The binder covers a mixed surface on its target, a phosphoribosylpyrophosphate synthetase from Bacteroidota, of which the sequence here may be a single domain. The patch takes in one face of a helix, several strands and the loops around them, with hydrophobic side chains set among polar and charged ones. Our minibinder has 94 residues and meets this surface with its first and third helices.

Target sequence: METNNFDTLSEAMNALTKDGFTEDFKAGKEHIVGLYSKNEYHPSQLKIIKSFRFEGMTNPSDQANLYAIIADDQSKGTLTLSYSAESDQNEELIKQIPMSQE

Starting binder: SKRDEREIRGLYNYQKNRLTRYFKVYADPNSEEEKQIADALLAKFEKDFLAELEKVKNKPAKRRNALVLAFLLRKFDELAEEFDKQVEALRASQ

A model of the two together, with the target as the first chain:
Amino acid sequence: METNNFDTLSEAMNALTKDGFTEDFKAGKEHIVGLYSKNEYHPSQLKIIKSFRFEGMTNPSDQANLYAIIADDQSKGTLTLSYSAESDQNEELIKQIPMSQE
Amino acid sequence: SKRDEREIRGLYNYQKNRLTRYFKVYADPNSEEEKQIADALLAKFEKDFLAELEKVKNKPAKRRNALVLAFLLRKFDELAEEFDKQVEALRASQ
């Protein structure tokens, strides 16, 4: 919708920050955690309201996804997922986060 | 290219700002020692980023950007954890 015409990941990240998505969410082993609040969330307490995919042409593992997330407690933040080697985020937990309807 | 250089700089600046904010949130503002730990880790972040750029300099641009992003995300976690560890040790010694 609006704010979905970003050429690059860093432009999208900066735009979301300006739009109030200032928490950093990370998928740990059993919970999604807000970096600055230390709050733990079950996926059902979160909603992905926008997603952006940034693809490499050479290798599927070069993809990155950026998710804009709002939590039940009104916290707004982003989750960045890189598919390159050494990602330690729990992707199965991320898949459980509901998407908002457009 | 200029777009590729701008993106790499943008990724680095974003992650540096994340790390700076992490230290601002979790450091004792009245502790010069904790400020020195944070400053040292920010300098290490830049040093390690420059080394990674050199390591991947000959990769195709989108491959290089993906590798740099993955590196920055991992390095953030490493340095945040190192900050927590050093601060814990410092506070225990007081």

Every structure and every effect described here comes from computer prediction, with nothing measured. Each mutant makes one substitution in the binder and is compared with the best design so far, on which it is built.

## Mutant 1: Y14→S

In binder helix 1, Y14 rests against target M13 and hydrogen-bonds to target T17. Suppose we say that Y14→S impairs recognition of the target. True?

Result: True, recognition is predicted to suffer, so Y14 stays. Serine only grazes M13 and makes no bond to T17. Either loss could be responsible, and this mutant alone cannot separate them.

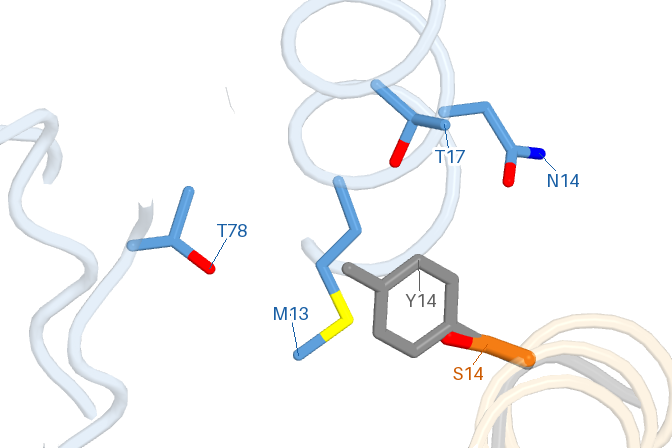
Y14→S, with the old side chain in gray, the new one in orange, and target M13, N14, T17 and T78 in blue. Only one of the repeated predictions is pictured each time, with dashes for its possible hydrogen bonds; the text counts only contacts that most of the models share.

## Mutant 2: L73→E

L73, in binder helix 3, lies just within reach of target T80 and S82. Does L73→E strengthen or weaken the complex?

Result: It greatly weakens the modelled complex, and we keep leucine. Glutamate makes the same light contacts, so these do not explain the drop. One possibility is the cost of partly burying a charge with no partner to offset it.

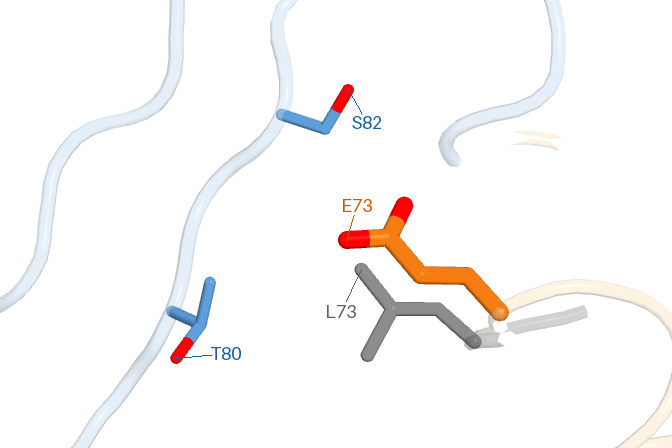
L73→E beside target T80 and S82.

## Mutant 3: Y14→F

Return to binder Y14, with its ring on target M13 and its hydroxyl bonded to target T17. Could Y14→F boost affinity?

Result: No, predicted binding stays about level, and tyrosine remains. Phenylalanine gives up the hydrogen bond but still lies against M13. Set beside the serine mutant, this suggests that the ring does most of the work.

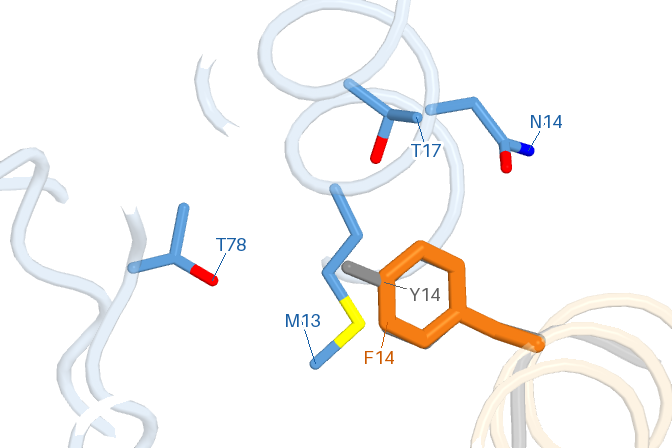
Y14→F with target M13, N14, T17 and T78.

## Mutant 4: R18→L

R18, in binder helix 1, forms a salt bridge with target D24 and a backbone hydrogen bond to target Y36. Is it true that R18→L would impair recognition?

Result: Not true; predicted recognition improves, and L18 is carried forward. Leucine loses the salt bridge, keeps the backbone bond and settles against Y36. Binder Y22 now also meets Y36, and binder Y14 and R21 gain contact with target N14 and T22 respectively, though binder Y26 loses its bond to the backbone of target L35. Closer packing around Y36 probably outweighs the lost charge pair.

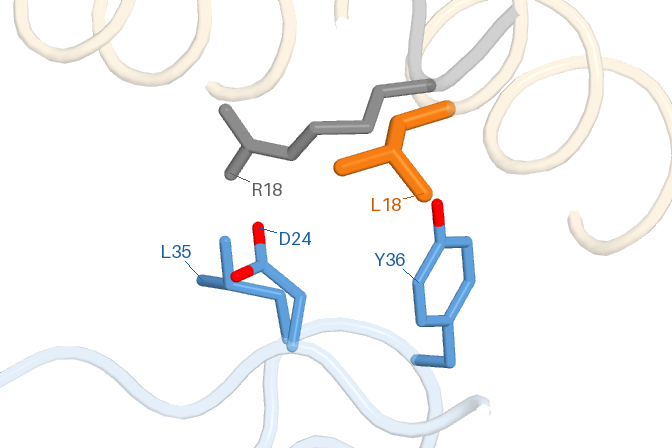
R18→L among target D24, L35 and Y36.

## Mutant 5: E32→P

E32 sits in binder helix 2 and has no lasting contact with the target. Does E32→P make the complex stronger or weaker?

Result: Neither, by this prediction, so E32 stays. Proline makes no lasting contact either. It often disrupts helices, but this position is probably near enough to the start of one to accept it.

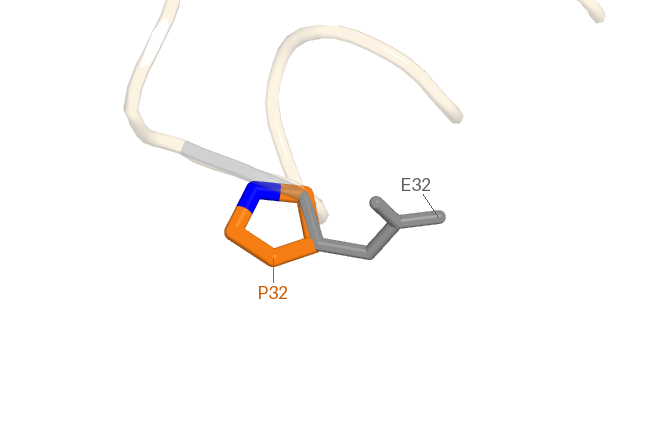
E32→P, with no target residue close enough to be drawn.

## Mutant 6: E7→M

E7, in binder helix 1, nestles against target T8 and S10, hydrogen-bonding to both and to the backbone of target L9 and S10. Could E7→M tighten binding?

Result: No, computed binding falls sharply, and we keep E7. Methionine loses those bonds and lies against target F6 and D7 instead, while binder N65, A66 and L69 also pick up F6. A carboxylate suits the exposed backbone NH groups at the start of a target helix, and the new hydrophobic contacts apparently cannot replace it.

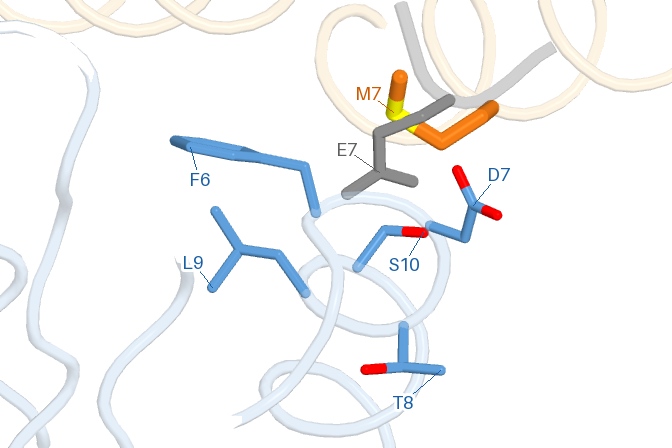
E7→M alongside target F6, D7, T8, L9 and S10.

## Mutant 7: L73→P

In the best design so far, binder L73 rests on target T80. Here is a claim: L73→P would impair recognition. Does it hold?

Result: It holds; predicted recognition is far worse, and L73 stays. The mutant cannot be placed on the target with confidence, so we have no new contacts to read. Proline lacks the backbone NH needed within a helix and likely distorts helix 3.

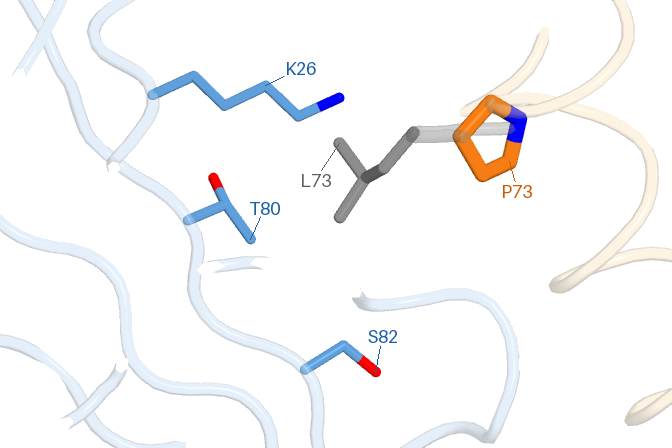
L73→P with target K26, T80 and S82.

## Mutant 8: K62→W

K62, in binder helix 3, lies along a target loop at G56 and M57. Does K62→W strengthen or weaken the complex?

Result: It weakens the predicted complex severely, so lysine remains. Tryptophan leaves those residues and only brushes target T58, N59 and D62, while binder L69 loses contact with target T80. The broad, rigid ring probably cannot follow the loop as a flexible lysine does.

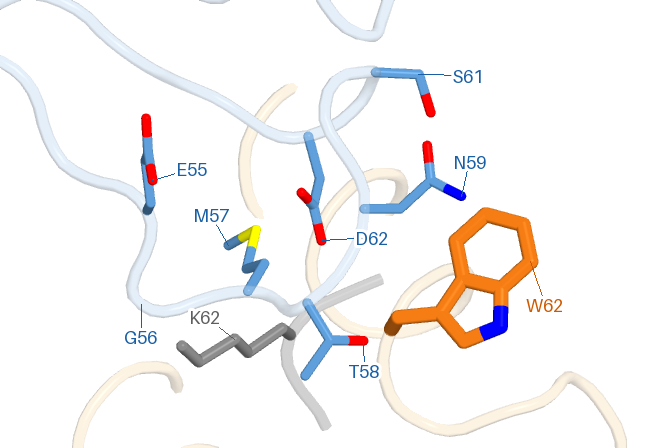
K62→W near target G56, M57, T58, N59 and D62.

## Mutant 9: R74→N

R74, in binder helix 3, forms a salt bridge with E86 in a target loop. Could R74→N raise affinity?

Result: No, binding is predicted to drop steeply, and R74 stays. Asparagine hydrogen-bonds to the backbone of E86 but cannot pair with its charge. Losing a positive charge beside this acidic loop may be what hurts this particular design.

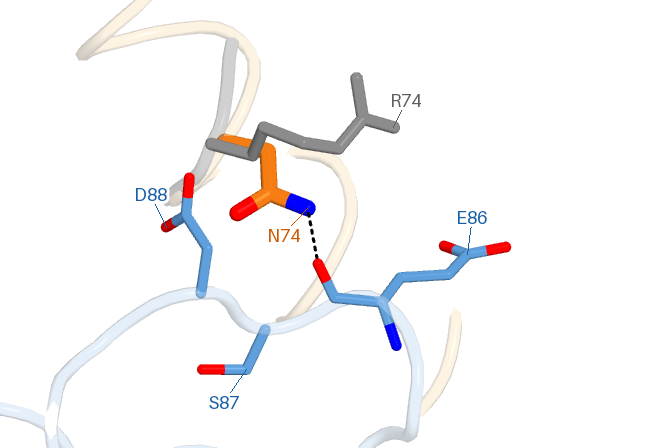
R74→N beside target E86, S87 and D88.

## Mutant 10: R63→K

On the same helix, binder R63 makes a salt bridge with target D62. True or false: R63→K would impair recognition?

Result: True, modelled recognition is badly impaired, and we keep arginine. Lysine still pairs with D62, although neighbouring binder K62 loses its contact with target M57. The contacts hardly account for so large an effect. Arginine's reach and flat, branched tip may matter beyond its charge.

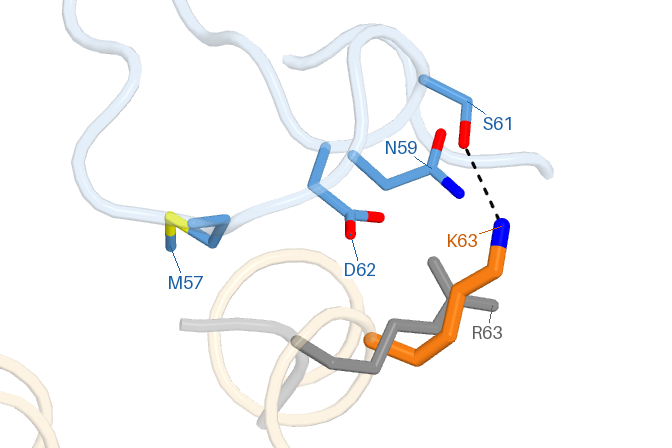
R63→K with target M57, N59, S61 and D62.

## Mutant 11: L18→I

Binder L18 leans on target Y36 and bonds to it through the binder backbone. Does L18→I tighten or loosen the complex?

Result: Neither; the prediction is about the same, so L18 stays. Isoleucine preserves both interactions and also touches target D24, while binder R21 packs less against target T22. Either aliphatic shape seems able to serve beside Y36.

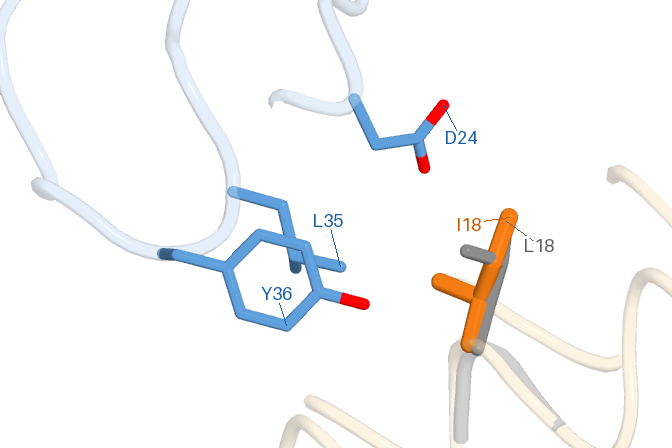
L18→I among target D24, L35 and Y36.

## Mutant 12: E7→H

Consider binder E7 again, with its hydrogen bonds to target T8 and S10 and to the backbone of target L9 and S10. Could E7→H improve binding?

Result: No, expected binding is much poorer, and E7 remains. The prediction finds no reliable arrangement for the complex. Histidine can form hydrogen bonds, but like methionine it lacks the carboxylate that this site appears to need.

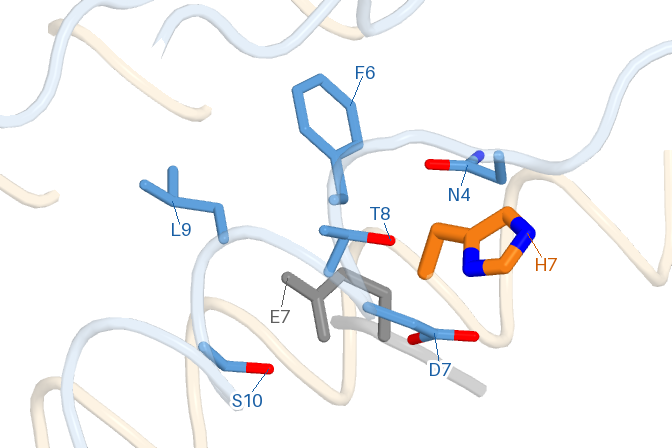
E7→H alongside target F6, D7, T8, L9 and S10.

## Mutant 13: R21→H

R21, in binder helix 1, touches target T22 and Y36 and hydrogen-bonds to the T22 backbone. Suppose we claim that R21→H impairs recognition. Is that so?

Result: Yes, predicted recognition is far worse, so R21 stays. Histidine keeps Y36 but loses T22, and binder R3 loses its salt bridge with target D7. The shorter side chain probably cannot span both T22 and Y36.

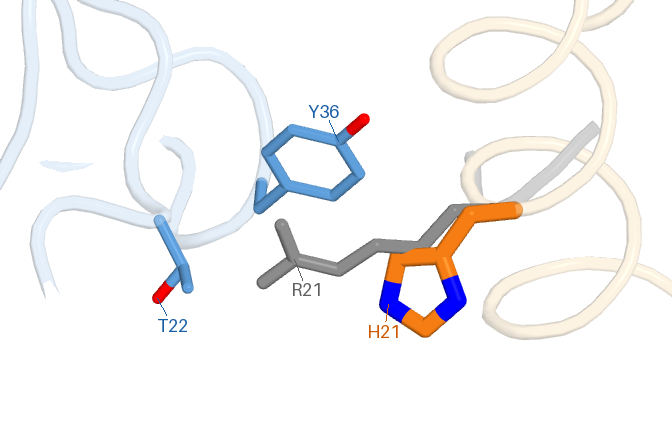
R21→H with target T22 and Y36.

## Mutant 14: F76→K

F76, in binder helix 3, makes a hydrophobic contact with target L35. Does F76→K strengthen or weaken the complex?

Result: It greatly strengthens the predicted complex, and K76 joins L18 in the best design so far. Lysine trades the L35 contact for a salt bridge with target D24, which binder L18 now touches too. Binder D77 now lies near the like charge of D24 instead of target D88, and binder R3 swaps its salt bridge with target D7 for a bond to that residue's backbone. The likely gain is a positive partner for D24, which lost one with R18→L.

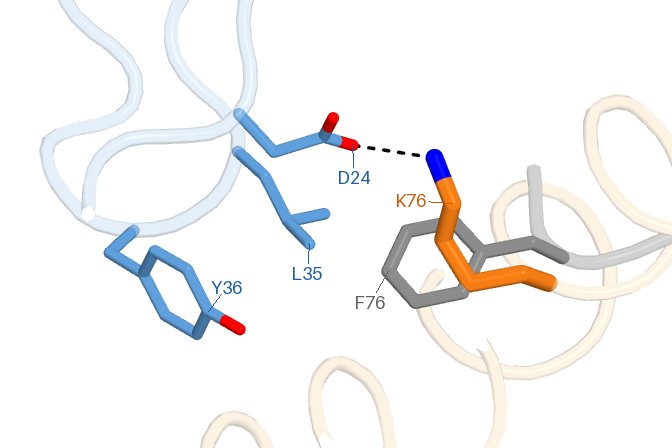
F76→K near target D24, L35 and Y36.

## Mutant 15: L67→A

L67, in binder helix 3, only skims target S84 and E86. Could L67→A boost affinity?

Result: No, computed binding is roughly unchanged, and L67 stays. Alanine skims the same residues, while binder A66 and L69 gain contact with target S82, and binder A70 with E86. Binder R63 and R74 lose their salt bridges. These shifts may cancel, or the bridges themselves may count for little in this design.

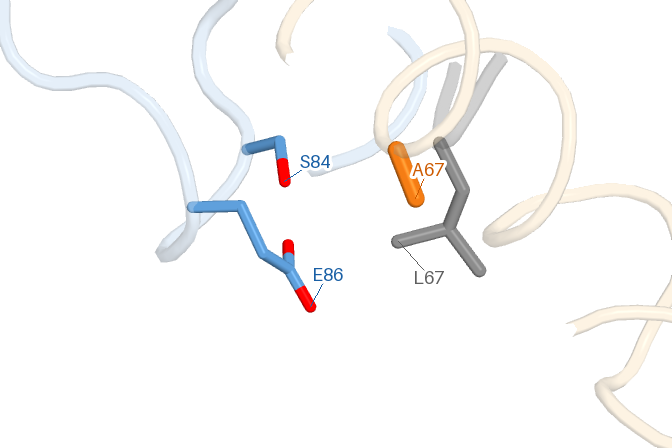
L67→A beside target S84 and E86.

## Mutant 16: G10→N

G10, in binder helix 1, makes only glancing contact with target S10. Would it be true to say that G10→N impairs recognition?

Result: Not true; predicted recognition holds steady, and we keep G10. Asparagine also hardly meets S10. There seems to be room for a side chain here, but little for this one to gain.

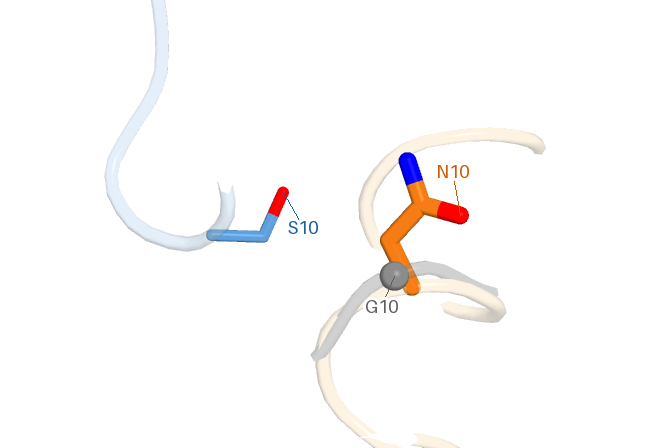
G10→N beside target S10.

## Mutant 17: R74→N

In the best design so far, which now carries K76, binder R74 has both a salt bridge with target E86 and a hydrogen bond to its backbone. Does R74→N strengthen or weaken this complex?

Result: Neither, as modelled, and R74 stays. Asparagine keeps the backbone bond and loses the bridge, leaving the same contact as in mutant 9, which fares far worse than its parent. The two parents differ only by F76→K, so the added lysine may make the charge at position 74 dispensable. A substitution's effect can depend on the rest of the binder.

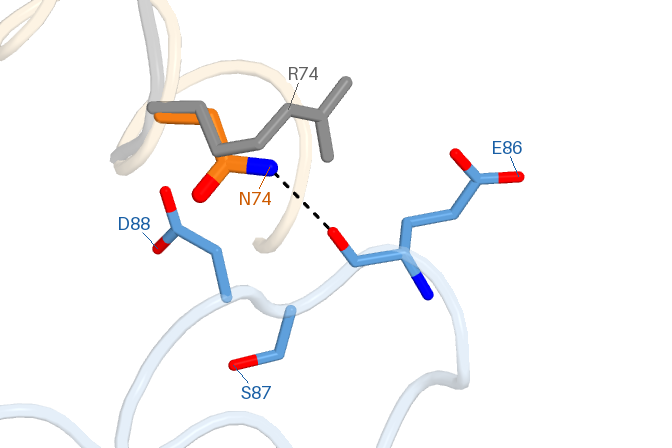
R74→N with target E86, S87 and D88.

## Mutant 18: R3→L

Near the start of binder helix 1, R3 hydrogen-bonds to the backbone of target D7. Could R3→L increase affinity?

Result: No, predicted binding stays about level, so R3 remains. Leucine makes no persistent contact with the target, which suggests that this peripheral bond contributes little.

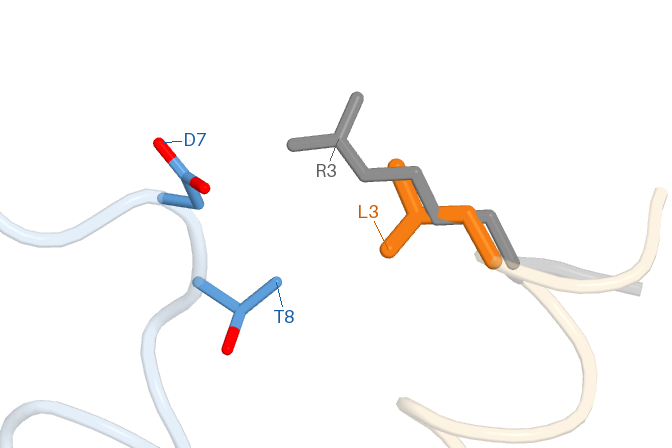
R3→L near target D7 and T8.

## The design and its target

The best design overall carries R18→L + F76→K. It is predicted to bind far better than the starting binder, and its interface is modelled with confidence.

Final binder: SKRDEREIRGLYNYQKNLLTRYFKVYADPNSEEEKQIADALLAKFEKDFLAELEKVKNKPAKRRNALVLAFLLRKKDELAEEFDKQVEALRASQ

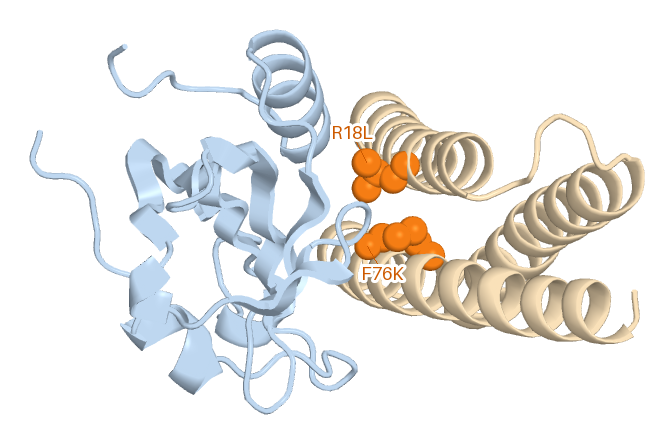
The final complex, with the target in pale blue, the binder in pale orange and the side chains from R18→L + F76→K as orange spheres.

So what does this target want from a binder? On helix 1, the predictions favor glutamate at position 7 to bond with target T8, L9 and S10, and an aromatic ring at 14 against target M13. They favor leucine or isoleucine at 18 beside target Y36, and arginine at 21 to reach the backbone of target T22.

On helix 3, they favor lysine at 62 along target G56 and M57, arginine at 63 by target D62, leucine at 73 over target T80, and lysine at 76 to pair with target D24. Arginine at 74, facing target E86, matters greatly with F76 but little with K76. Binder positions 3, 10, 32 and 67 each tolerate the one alternative tried.

The predictions argue against replacing the carboxylate at binder position 7, shortening the side chains at 14 or 21, putting a bulky ring at 62, or placing proline or a negative charge at 73. They also warn against treating side chains of equal charge as interchangeable, since lysine is a poor stand-in for arginine at 63.